The target was a GFA family protein from Pseudomonadota, and the sequence used may represent a single domain of it. Its binding site combined several strands with neighbouring loops, including the C-terminal tail.

Target sequence: MQRTARCHCGNLTVECRGEPVNVFMCHCEMCQRRTGTAFNLGAWFPQGDVKISGPRKSYQRSGELGAQWTFQFCPNCGTSVCWTLESVFPDQVGVAVGCFADPGFPAPTLSFYGARRHAWLTQPAATPSHLGTLGSELE

Starting 64-residue minibinder: GRRFYSAEEIRRMSDDEIEELIRQIEEMPNVNERKMYAYFVRELIPESPNGERKKEALRRVIRS

Predicted complex (target, then binder):
């Protein structure tokens, strides 16, 4: 099975082969600001299963404990479509689930930064939810 | 489910407790939880000759 994520204008595409390794929600402040919505819904794929095509720019920032995130976005429309976190997942690419525009995409199985989650937002029942990153207390 | 320790708890752990935690991490079934937690624990281990061996074990988990 193959799925294709696209930026808003369609210029940046990310083809993904097979099922994601993991699908997650992140409620942290930076994910909210980056996506412009209540949380990031992301999916990790093995790097060998991902083909990125089209123009893109990168934005790098440090996360908790100094891990370096690299986000790629379309220079025409601004959509942040995919990212890497080499210090933690050296052979994976993260993809914004919303960029598939597919309501059949697998549901998240992990949720992070629940302390920053919007109060009106509920999560799938079988989703372990951390107050912060993976080393933090479960909700 | 799995028990995740806070940064403060990990900083207070003895060498033996950290070694047991590493064994527990190696056995975690979810590949991304395992790698994330290995990274988290590795960044909290103090710099020392004994610490370097533990950091290397966790680095192998991340690369696996």
């Amino acid at each position: 099975m193959q799925r294709t994520a696209r930026c808003h204008c369609g210029n940046l595409t990310v083809e993904c082969r097979g099922e994601p390794v993991n699908v997650f929600m992140c409620h942290c402040e930076m994910c909210q600001r980056r996506t412009g919505t209540a949380f990031n819904l992301g999916a990790w794929f093995p790097q060998g299963d991902v083909k990125i095509s089209g123009p893109r720019k990168s934005y790098q920032r440090s996360g908790e404990l100094g891990a370096q995130w690299t986000f790629q976005f379309c220079p025409n429309c601004g959509t942040s479509v995919c990212w890497t976190l080499e210090s933690v997942f050296p052979d994976q690419v993260g993809v914004a689930v919303g960029c598939f525009a597919d309501p059949g995409f697998p549901a998240p199985t992990l949720s992070f930064y629940g302390a920053r989650r919007h109060a009106w937002l509920t999560q799938p029942a079988a989703t372990p939810s951390h107050l912060g990153t993976l080393g933090s207390e479960l909700e | 489910g799995r028990r995740f320790y806070s940064a403060e708890e990990i900083r207070r752990m003895s060498d033996d407790e950290i070694e047991e935690l590493i064994r527990q991490i190696e056995e975690m079934p979810n590949v991304n939880e395992r790698k994330m937690y290995a990274y988290f624990v590795r960044e909290l281990i103090p710099e020392s000759p004994n610490g370097e061996r533990k950091k290397e074990a966790l680095r192998r988990v991340i690369r696996s």

The binder met the site mainly through its third helix. Each variant was compared with the baseline, the best design up to that point. All structures and outcomes were computed, and none was tested experimentally.

## Met36 to Lys

Binder Met36, in helix 3, lay among target Val88, Phe89, Phe112 and Leu134. Upon its change to Lys, the complex was predicted to form far less readily. No reliable binding pose emerged, probably because burying a charge in this hydrophobic patch was costly.

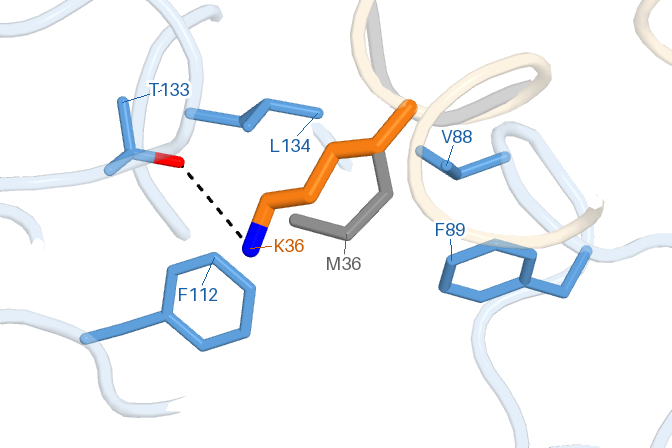
Met36 to Lys, with the old side chain gray, the new one orange, and target Val88, Phe89, Phe112 and Leu134 blue. Each close-up shows one of several predicted models, with close polar atoms joined by dashes; the description keeps to bonds found in a majority of the models.

## Phe40 to Met

One helical turn along, binder Phe40 touched target Leu65, Thr133 and Gly135. With Met swapped in, the design ended up a stronger predicted binder and became the baseline. Met40 retained only Leu65, while binder Met36 lost target Val88 and binder Tyr37 lost target Gly135. These losses did not explain the gain, although a flexible side chain may have fitted more easily than a rigid ring.

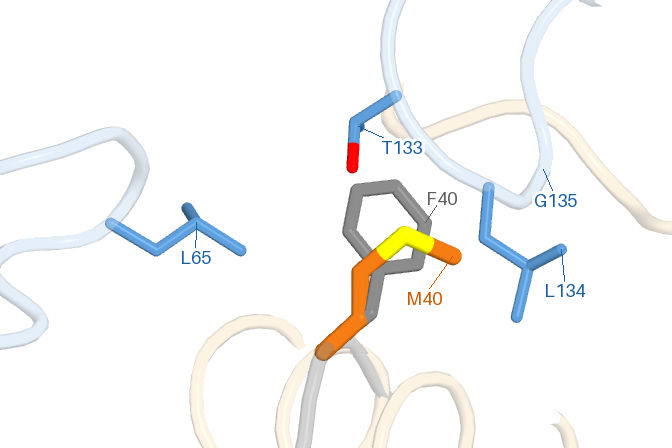
Phe40 to Met, with target Leu65, Thr133, Leu134 and Gly135.

## Glu33 to Ile

Binder Glu33, early in helix 3, rested against target Leu110 and Leu134. Glu33 to Ile was favorable for predicted binding and was carried forward. Ile33 met the same leucines, which presumably suited a branched hydrocarbon better than a carboxylate that prefers water.

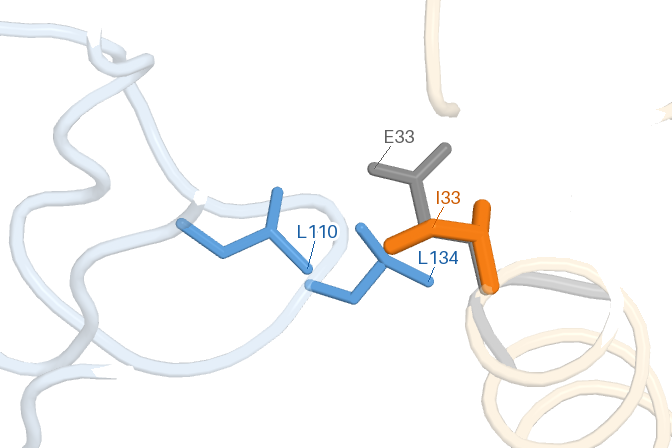
Glu33 to Ile, beside target Leu110 and Leu134.

## Ile33 to Val and Tyr37 to His

Binder Ile33 contacted target Leu110 and Leu134, and binder Tyr37 shared the latter. The variant with Val33 and His37 was expected to bind more weakly than the baseline. Both residues kept their partners, while binder Met40 gained target Gly135 and binder Phe4 lost target Leu134. Smaller side chains may have covered the leucines less well, but this variant could not separate the edits.

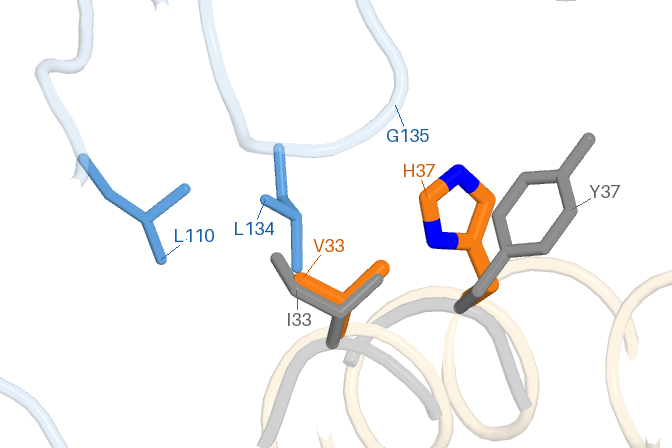
Ile33 to Val and Tyr37 to His, with target Leu110, Leu134 and Gly135.

## Ile62 to Gln and Ser64 to Asn

Binder Ile62, in helix 4, lay against target Val88 and Pro90, and the binder's terminal Ser64 grazed target Asp91. As a variant of the baseline, the design with Gln62 and Asn64 was a weaker predicted binder. Gln62 hydrogen-bonded to the backbone of target Ser87 and Val88, and Asn64 had no lasting contact. The polar bonds may not have repaid the lost hydrophobic packing, though neither edit was tested alone.

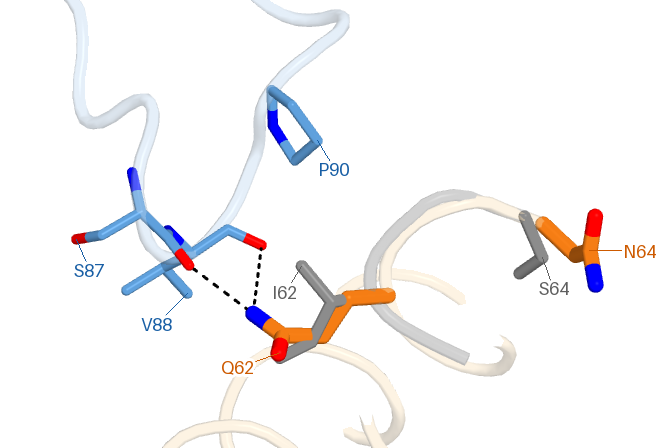
Ile62 to Gln and Ser64 to Asn, with target Ser87, Val88 and Pro90.

## Lys35 to Tyr

Binder Lys35, in helix 3, leaned on target Phe89. Upon its replacement by Tyr, the modelled complex formed much less readily. Tyr35 reached target Phe89 and Pro90, and the binder's N-terminal loop gained contacts. However, binder Tyr39 lost its hydrogen bond to target Ala67, and binder Glu43 and Leu44 left target Leu65. Accommodating the ring may have levered the far end of the helix away.

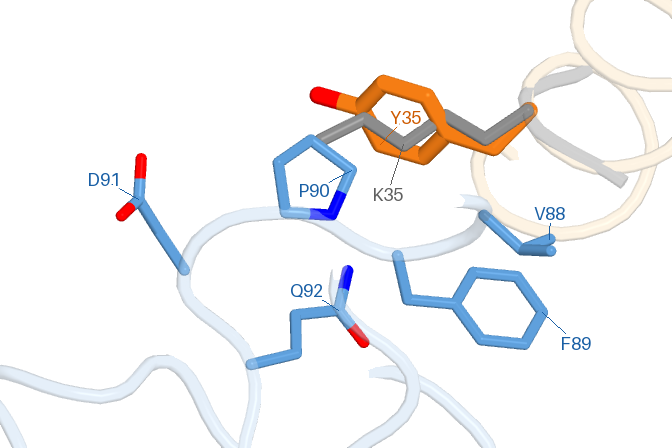
Lys35 to Tyr, with the target segment from Val88 to Gln92.

## Tyr5 to Ala and Ile33 to Val

Binder Tyr5, in the N-terminal loop, only brushed target Gly135, whereas binder Ile33 sat on target Leu110 and Leu134. With Ala5 and Val33 swapped in, predicted binding ended up much like that of the baseline, which was retained. Those contacts persisted, and binder Phe4 gained target His130. Val33 thus appeared tolerable, pointing to His37 as the likelier cause of the earlier decline.

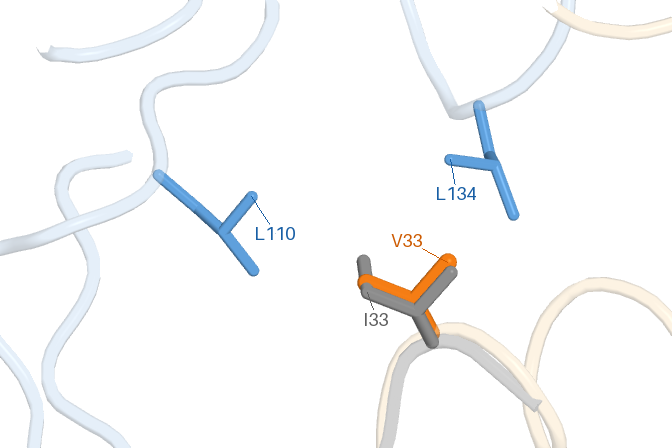
Ile33 to Val, beside target Leu110 and Leu134.

## Tyr39 to Phe

Binder Tyr39, in helix 3, touched target Ala67, Ser87 and Val88 and hydrogen-bonded to the backbone of target Leu65 and Ala67. Tyr39 to Phe was about neutral for predicted binding and was not adopted. Phe39 lost the hydrogen bonds but kept the packing and extended it to Leu65, suggesting that the hydroxyl was dispensable.

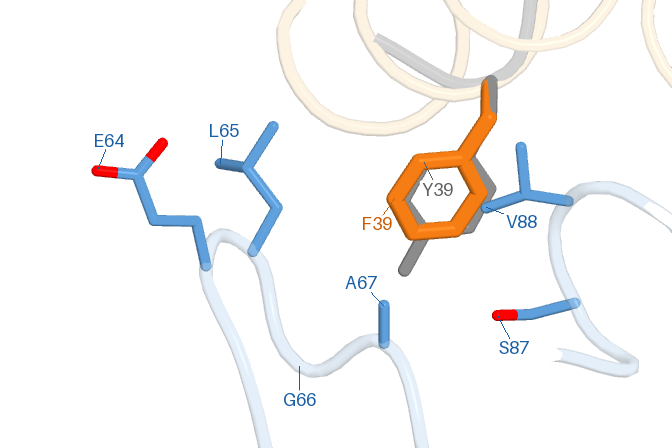
Tyr39 to Phe, with target Leu65, Ala67, Ser87 and Val88.

## Glu43 to Lys

Binder Glu43, late in helix 3, contacted target Leu65. The Lys43 variant was expected to bind on par with the baseline, so Glu remained. Lys touched the same leucine, a contact that probably relied on the methylene groups of either residue rather than on charge.

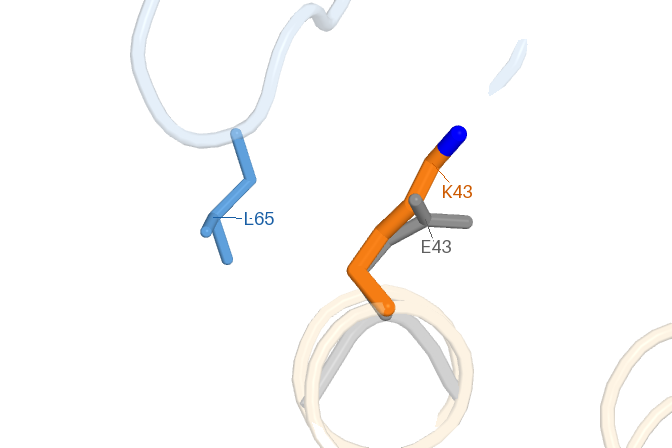
Glu43 to Lys, next to target Leu65.

## Leu21 to Val

Binder Leu21, in helix 2, made no persistent contact with the target. As a variant of the baseline, Leu21 to Val was computed to be about equally effective and was not kept. Val21 also stayed off the interface, which probably explained the indifference.

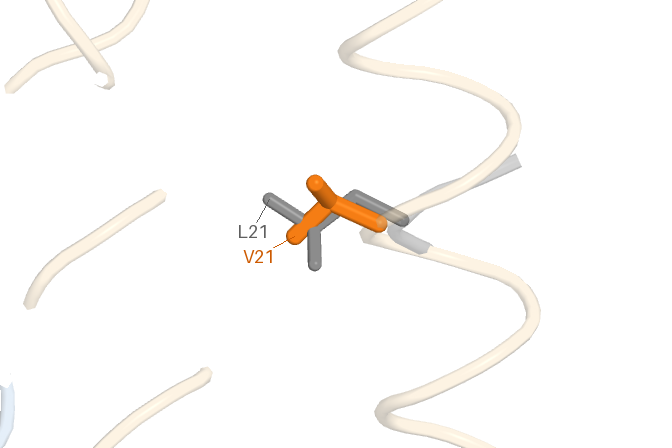
Leu21 to Val, with no target residue near enough to be drawn.

## Phe4 to Glu and Tyr37 to Val

Binder Phe4 and Tyr37 converged on target Leu134. Upon their change to Glu and Val, respectively, the complex was predicted to form far less readily. The binder shifted, bringing Glu4 to target Thr133 and Val37 to target Leu131, while binder Ile33 and Met36 also lost Leu134. Together, the edits seemed to dismantle the hydrophobic cluster around that leucine.

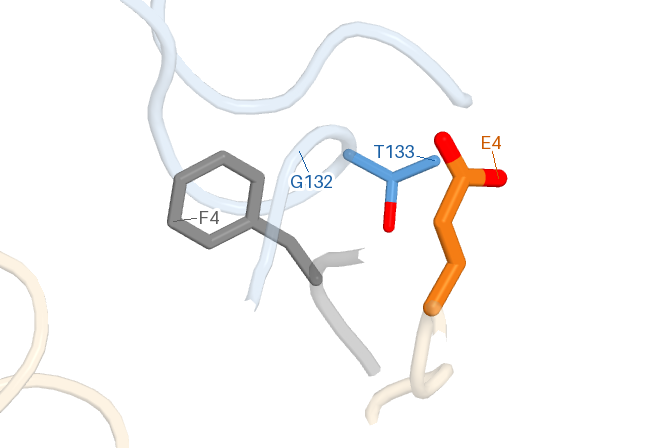
Phe4 to Glu, with the old binder overlaid on the new pose near target Gly132 and Thr133.

## Phe4 to Tyr

In the baseline, binder Phe4 touched only target Leu134. With Tyr swapped in, the design ended up with similar predicted binding, and the baseline stood. Tyr4 added target His130 without evident benefit, and its ring presumably served Leu134 as Phe had.

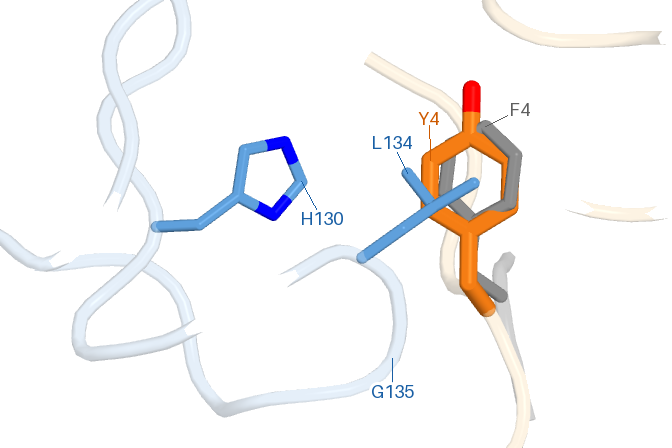
Phe4 to Tyr, with target His130, Leu134 and Gly135.

## Tyr39 to Leu

Binder Tyr39 bridged the target's Leu65 to Ala67 segment and its Ser87 and Val88. Tyr39 to Leu was strongly unfavorable for predicted binding. The binder could no longer be placed with confidence. Since Phe had been tolerated, the position seemed to need the reach or flat face of an aromatic ring, beyond hydrophobicity alone.

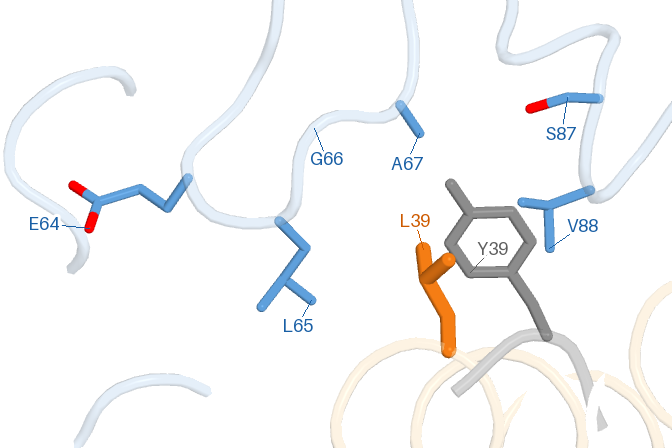
Tyr39 to Leu, with target Leu65, Ala67, Ser87 and Val88.

## Phe4 to Leu

This edit removed the ring that binder Phe4 presented to target Leu134. The Leu4 variant was expected to bind about as well as the baseline and was not retained. Leu4 preserved the contact, implying that an aliphatic side chain sufficed here.

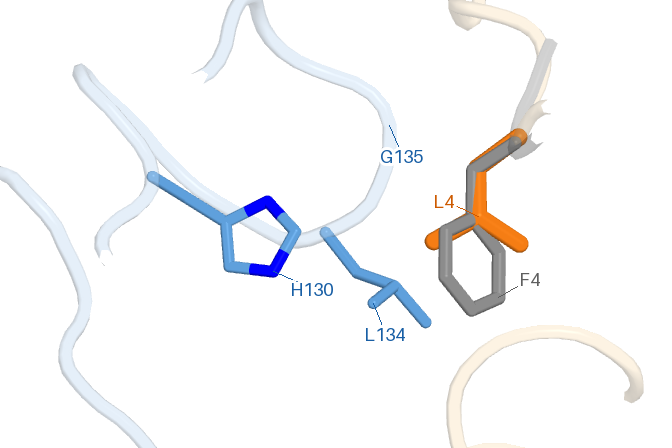
Phe4 to Leu, with target His130, Leu134 and Gly135.

## Phe4 to Tyr and Tyr5 to Lys

Binder Phe4 rested on target Leu134, while binder Tyr5 skimmed target Gly135. As a variant of the baseline, the design with Tyr4 and Lys5 was a stronger predicted binder, and both edits were carried forward. Tyr4 touched target His130 and Leu134, and Lys5 remained marginal. Binder Gly1 gained a backbone hydrogen bond with target Leu138, and binder Arg2 met target Ser136 and Glu137.

Because Tyr4 alone had been neutral, Lys5 probably contributed, by itself or with Tyr4. Its positive charge may have drawn the loop toward the target's acidic tail.

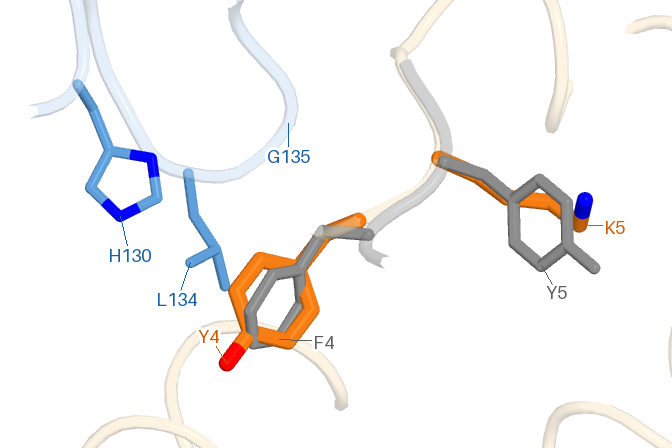
Phe4 to Tyr and Tyr5 to Lys, with target His130, Leu134 and Gly135.

## Arg3 to Asn

Binder Arg3, in the same loop, lay against target Pro128. Upon its change to Asn, the modelled complex formed about as readily, and Arg was kept. Asn3 only grazed target Leu138, but the backbone of binder Gly1 gained a hydrogen bond to target Glu137, perhaps offsetting the lost contact.

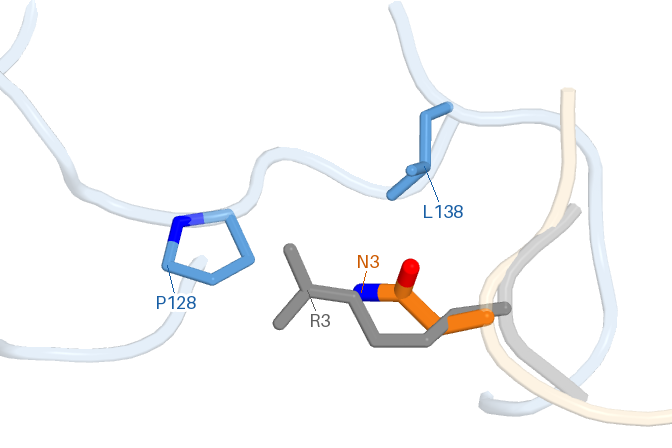
Arg3 to Asn, with target Pro128 and Leu138.

## The final design and the target's preferences

The best design combined Phe4 to Tyr, Tyr5 to Lys, Glu33 to Ile and Phe40 to Met. It was predicted to bind far better than the starting design, with a confidently modelled interface.

Final sequence: GRRYKSAEEIRRMSDDEIEELIRQIEEMPNVNIRKMYAYMVRELIPESPNGERKKEALRRVIRS

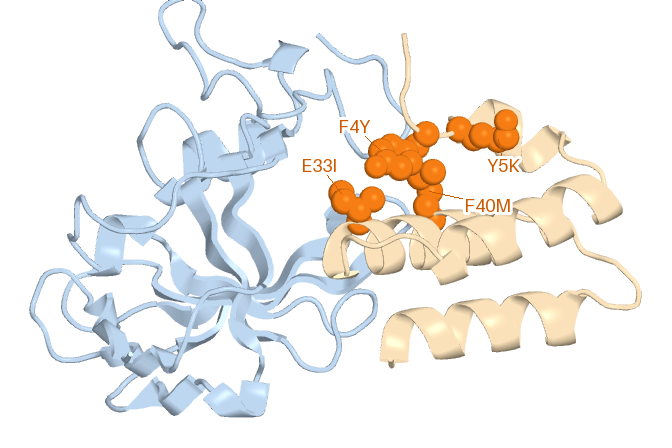
The final complex, with the target pale blue, the binder pale orange, and side chains that differ from the start as orange spheres.

The predictions favored a hydrophobic face on binder helix 3. This comprised Ile, or probably Val, at position 33 against target Leu110 and Leu134, and Met at 36 against target Phe89, Phe112 and Leu134. It continued with Tyr or Phe at 39 beside target Ala67, Ser87 and Val88, and Met rather than Phe at 40 near target Leu65. Around this face, the predictions accepted Phe, Tyr or Leu at binder position 4 and either Glu or Lys at 43, and favored Lys5 alongside Tyr4. They also supported keeping binder Tyr37 and Ile62, although that evidence came from paired edits.

The binder changes to avoid were Lys at position 36, Tyr at 35, loss of the ring at 39, and combined edits that stripped the hydrophobic cover from target Leu134.